# Side chains at the interface between a minibinder and FlgN

The target was the flagellar protein FlgN from Eubacteriales.

Target sequence: MEALELQQALALEKRMYTLLNEAFDISKQLAEAIERGDQVAIRILLSMRREPLENLRKVRHALEEQRDALAPAQARQLAELLNGAAAVGKEEERLAEQVALNGRLLKQIVELDRILNQKLGGEKSLYHKKLDTGPSG

Starting binder sequence: MSEEFEELEESLEEYFKSVLENLKERAKENEDDDRYKELIELMESGEIPKDEKEDKIFERFEEDEGYYYFNAFLGLLTVKFALPRENKKKKK

Every structure and binding outcome described here was computed by a predictive model, and none was measured.

## Helices 3 and 4 and their loops

We began with F58L, in the binder's third helix, which was predicted to be binding-neutral. Phe58 had rested against the target's Arg43 and Leu46, and the smaller leucine reached only Arg43. Apparently, partial coverage of that patch was enough. The starting design remained our reference, the best design so far.

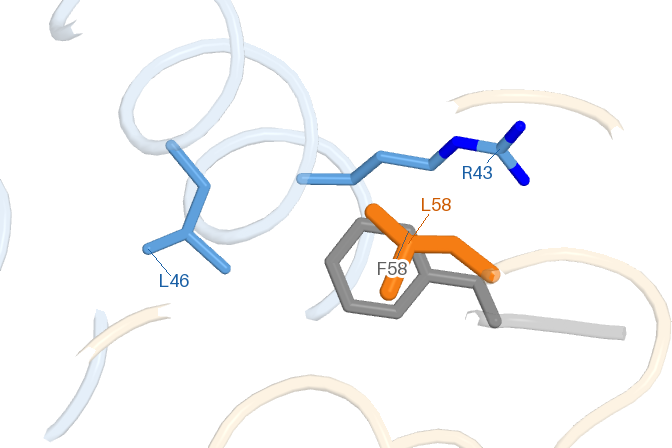
F58L beside target Arg43 and Leu46, with the old side chain in gray, the new one in orange and target residues in blue. These views use one predicted model apiece and draw its polar contacts as dashes; the description keeps to bonds found in a majority of the models.

With L74W, L83E and P84E introduced together, the binder was expected to hold the target far more loosely. Leu74, in helix 4, had lain against FlgN's Arg49, whereas tryptophan met its Leu20, Leu56, Leu106 and Ile109 in a different binding pose. In the following loop, Leu83 and Pro84 had engaged the target's Arg60, Leu82, Asn83 and Leu106, but neither glutamate found a lasting partner. Added bulk, added charge or both could have been responsible.

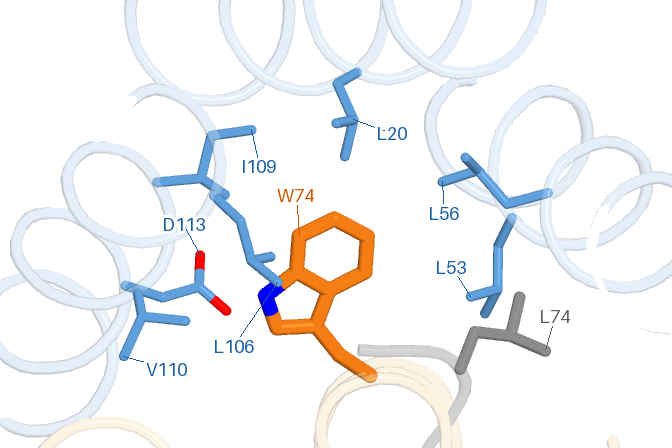
L74W near target Leu20, Leu56, Leu106 and Ile109, with the reference binder overlaid on the variant's pose.

Predicted affinity after D64N was essentially unchanged. The aspartate, in the loop before helix 4, had only grazed the target's Gln39, Leu120 and Lys124, and asparagine settled against Leu120. The negative charge seemed to contribute little, and we kept the reference.

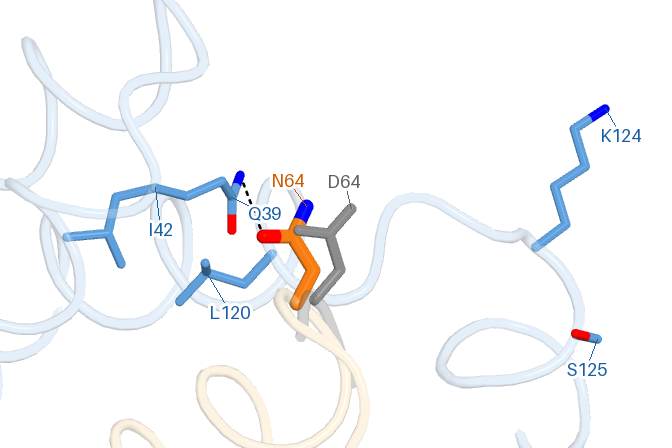
D64N with target Gln39, Leu120 and Lys124.

Next door, E65R was also binding-neutral in the model. Glu65 had no stable partner, while arginine touched the target's Gly121 and formed a salt bridge with its Glu123. Other contacts came and went, and exposed salt bridges often gain little because water competes for both charges. This change was not retained either.

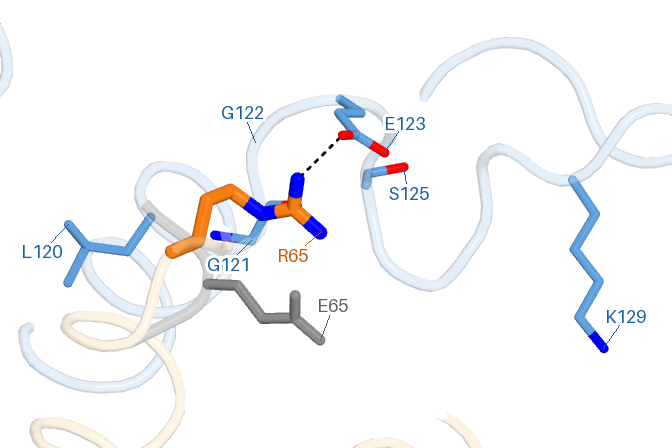
E65R with target Gly121 and Glu123.

## Helix 1 and the face of helix 4

With F5H in place, the binder was predicted to bind much more loosely. Phe5, in helix 1, had covered the target's Asn83, Val99 and Gly103. Histidine kept only Asn83, hydrogen bonding to its backbone, and the pose shifted. The likely lesson was that a polar ring could not replace hydrophobic cover over a valine and a glycine.

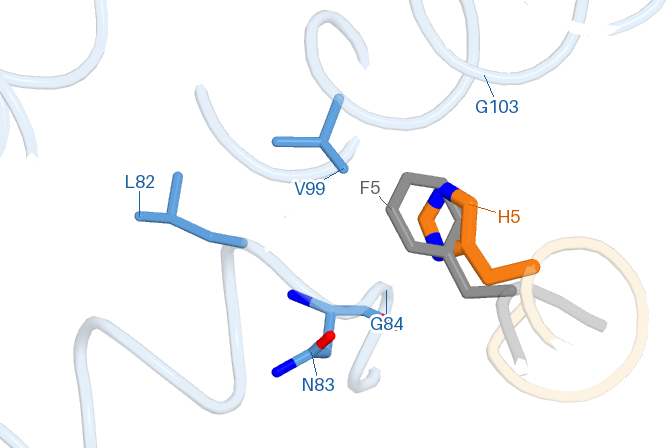
F5H with target Asn83, Val99 and Gly103.

Computed affinity after L83Y stayed about the same, and so the reference stood. Leu83 had leaned on the target's Leu106 and made a backbone hydrogen bond to its Arg60, while tyrosine merely brushed them. This loop position appeared forgiving, which suggested that losing Leu83's contacts did not by itself explain the earlier triple variant.

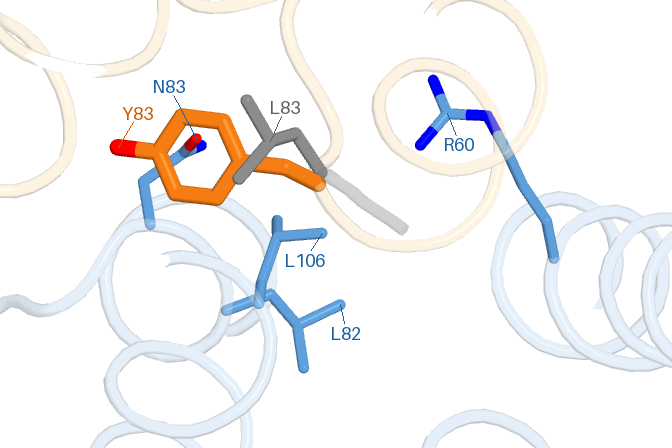
L83Y with target Arg60, Asn83 and Leu106.

For this binder, L74P was predicted to hinder binding severely. Leucine had sat against the target's Arg49, but with proline the model could not place the binder reliably, so there were no new contacts to compare. Proline lacks the amide hydrogen that a helix needs, and it probably disrupted helix 4.

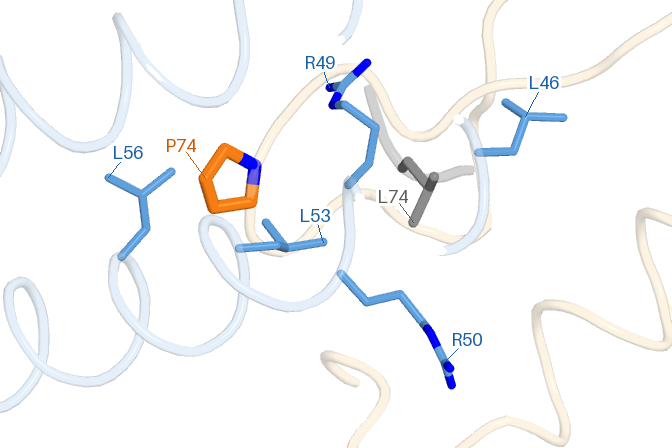
L74P overlaid on the reference pose, near target Leu46, Arg49 and Leu53.

The variant carrying F5L, Y15D and F58Q was expected to bind more loosely. Leu5 retained only the target's Gly103 out of phenylalanine's three partners. Tyr15, also in helix 1, had lain along FlgN's Arg114 and hydrogen bonded to its Asn117, and aspartate exchanged both for a salt bridge to Arg114. Gln58 scarcely reached the target's Arg43 and Leu46. Removing three aromatic rings plausibly cost too much packing, although their shares could not be separated.

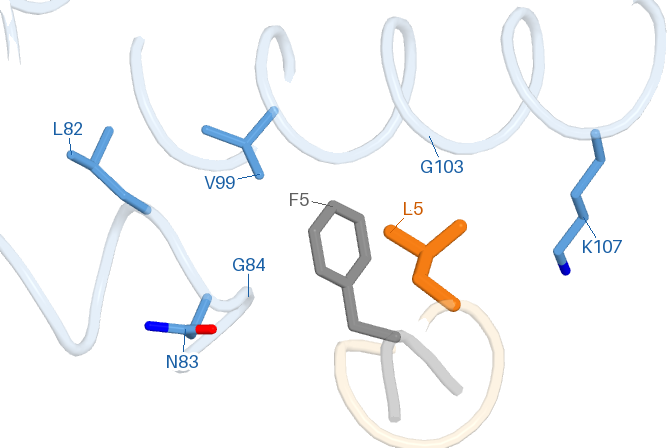
F5L with target Asn83, Val99 and Gly103.

After F58W, Y67S and F81W, predicted affinity improved, and this variant became the reference. Trp58 covered the target's Arg43 and Leu46, as phenylalanine had. In helix 4, Tyr67 had touched FlgN's Ile42, Arg43, Leu46 and Leu120 and hydrogen bonded to its Gln39 backbone, while serine kept only Leu120. Trp81 retained the target's Leu56 and Arg57 and the backbone bond to Arg60, but traded packing against Leu53 for packing against Arg60. The binder's Asn71 also gained a hydrogen bond to the backbone of target Asp113.

Broad indole rings suit surfaces made of leucines and arginines, and the smaller serine may have let the helix seat differently. No single change could be given the credit.

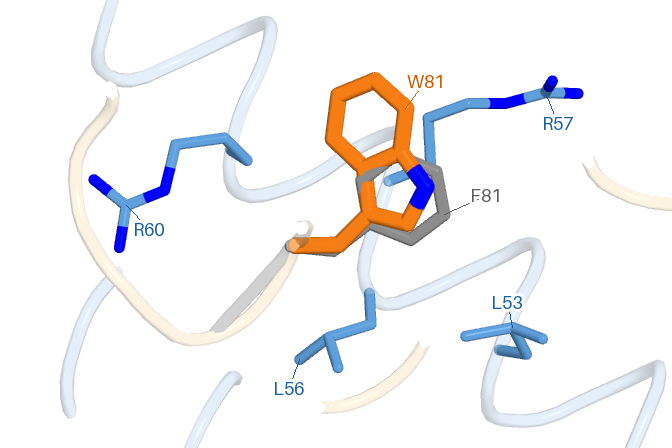
F81W with target Leu53, Leu56, Arg57 and Arg60.

## The C-terminal half of helix 4

On this new background, A82V was predicted to hinder binding greatly. Ala82 had touched the target's Leu106 and made a backbone hydrogen bond to its Arg60. Valine kept both and added the target's Met16, Leu20 and Leu56, though the binder's Leu83 lost its own bond to Arg60. The extra contacts did not explain the result. Perhaps the branched side chain crowded a tight site or strained the helix.

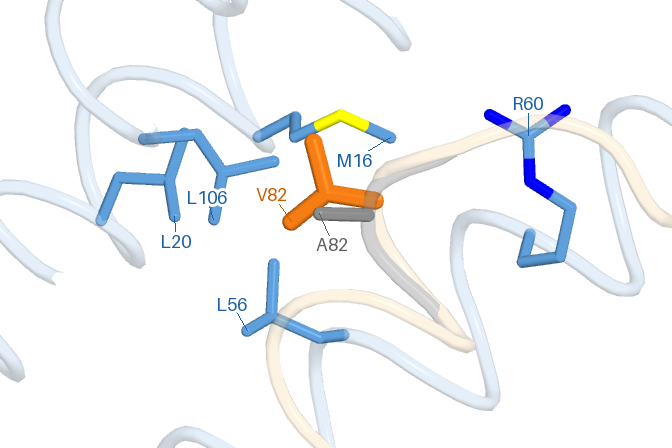
A82V with target Met16, Leu20, Leu56, Arg60 and Leu106.

With T78I, the modelled binder held the target far more loosely. Thr78 had hydrogen bonded to FlgN's Arg49, whereas isoleucine, which has no hydroxyl, lay against its Leu53. The hydrophobic contact apparently could not compensate for the missing polar one.

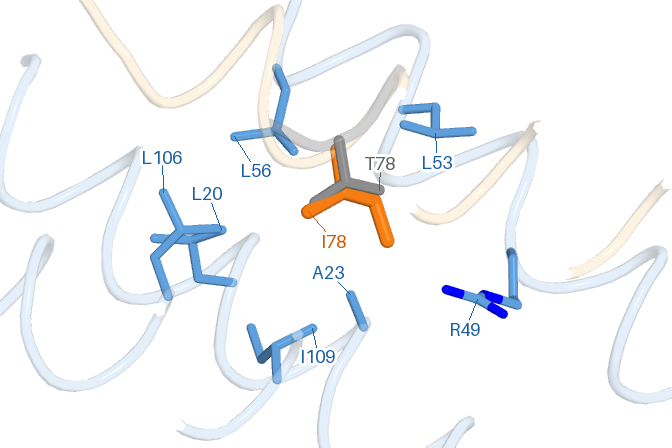
T78I with target Arg49, Leu53 and Leu56.

Predicted affinity after T78Y was also sharply reduced. Tyrosine met the target's Leu56 instead of bonding to its Arg49, the pose moved, and the binder's Asn71 lost its bond to the backbone of target Asp113. Tyrosine has a hydroxyl, but much farther from the main chain. Together, the two variants suggested that position 78 needed a small side chain with a hydroxyl close to the helix.

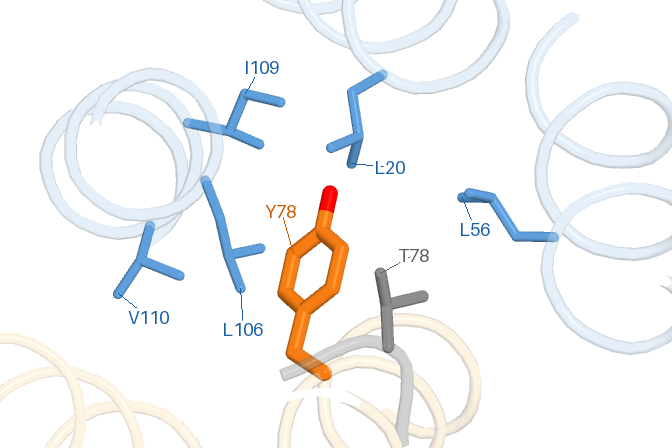
T78Y near target Leu20, Leu56 and Leu106, with the reference binder overlaid on the variant's pose.

## The rim and the center of the interface

At the start of helix 1, S2Y hindered binding in the prediction. Serine had just skimmed the target's Asn83, while tyrosine spread over its Asn83, Gly84 and Ala85. The contacts gave no clear reason for the decline, but they showed again that touching more of the target was no guarantee.

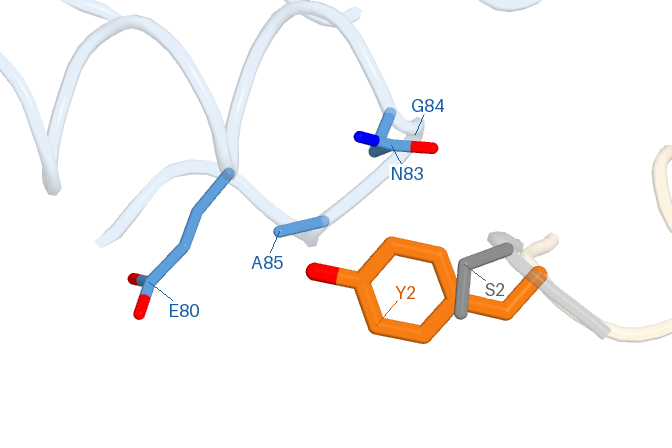
S2Y with target Asn83, Gly84 and Ala85.

Once E63Q was introduced, the binder was expected to bind more loosely. In the reference, this loop glutamate had touched the target's Gln39 and Arg43, and glutamine kept only Gln39. Even without a salt bridge, the negative charge may have been useful near that arginine.

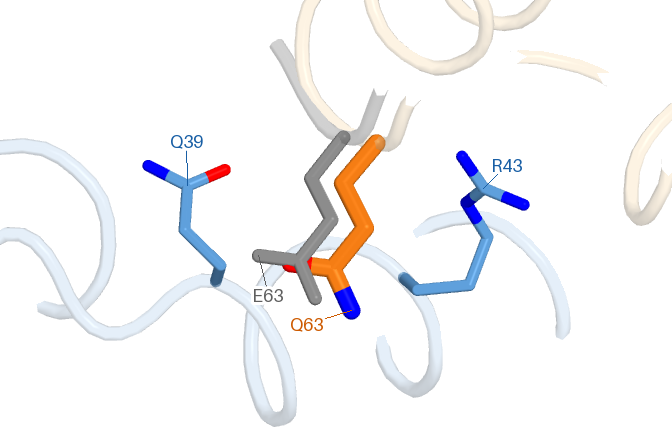
E63Q with target Gln39 and Arg43.

Computed affinity after E25K, R85G and E86A was greatly reduced. Position 25, in helix 1, had no steady contact with the target before or after. In helix 5, Arg85 had formed a salt bridge with FlgN's Glu64, which glycine could not make. Glu86 had no stable partner, and alanine only grazed the target's Asn83. The pose shifted, and the binder's Ile48 left the target's Leu53 and Glu54. The lost bridge and glycine's flexibility were plausible causes, but none of the changes was tested alone.

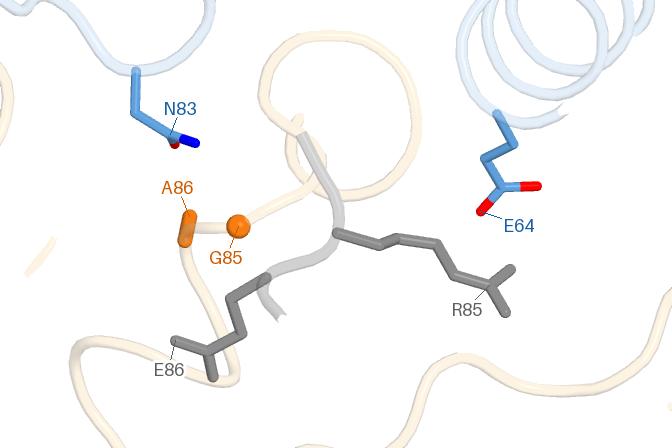
R85G and E86A with target Glu64 and Asn83.

For this binder, G75S was predicted to help binding, and it was carried forward. Gly75, in the middle of helix 4, had hardly reached the target's Asp113. Serine sat against that aspartate and hydrogen bonded to it. A small hydroxyl probably supplied a partner for the carboxylate without pushing the helices apart.

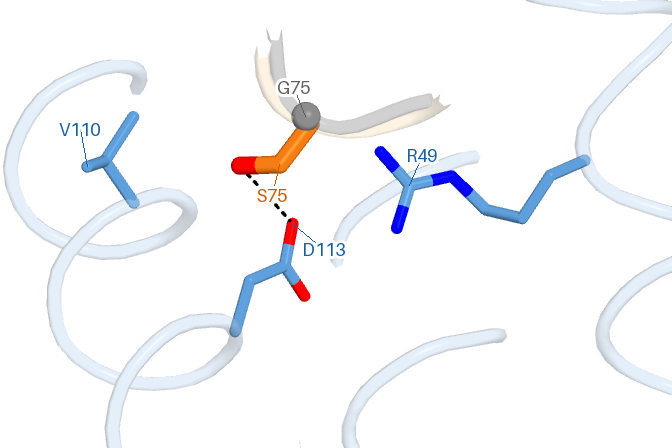
G75S with target Arg49, Val110 and Asp113.

## The whole interface

The best design combined F58W, Y67S, G75S and F81W. It was predicted to bind far better than the starting design, and its interface was modelled with confidence.

Final binder sequence: MSEEFEELEESLEEYFKSVLENLKERAKENEDDDRYKELIELMESGEIPKDEKEDKIWERFEEDEGSYYFNAFLSLLTVKWALPRENKKKKK

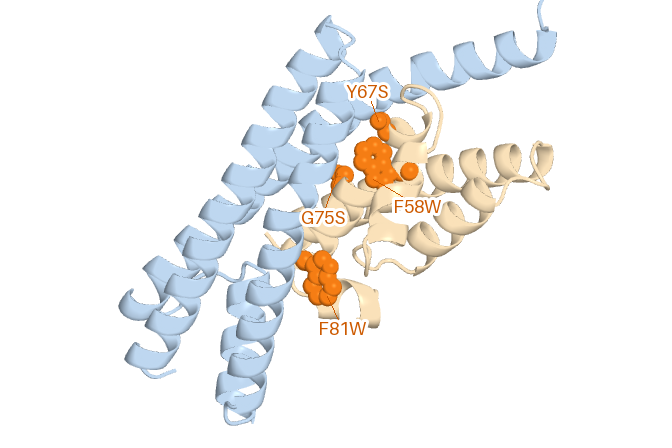
The final complex, with the target in pale blue, the binder in pale orange and the side chains that differ from the start as orange spheres.

So what did this target want? The predictions favored an interface carried by helix 4, with small polar side chains at its center. The binder's Asn71 bonded to FlgN's Asn117 and Asp113 backbone, Ser75 to its Asp113, and Thr78 to its Arg49. Leucine was preferred at binder position 74, and alanine at 82.

Around that center, the predictions favored aromatic cover. The binder's Phe5 lay over the target's Val99 and Gly103, Trp58 over its Arg43 and Leu46, and Trp81 over its Leu56, Arg57 and Arg60, although the tryptophans were only tested together with Ser67. The binder's Tyr15 and Tyr68 flanked the target's Asn117. At the rim, the results supported keeping the binder's Glu63 and, less certainly, its Arg85, while positions 64, 65 and 83 tolerated the replacements tried.

The predictions argued against proline within helix 4, larger side chains at 78 or 82, histidine at 5 and tyrosine at 2. They favored side chains whose size and polarity fitted the local surface over those that simply touched more of it.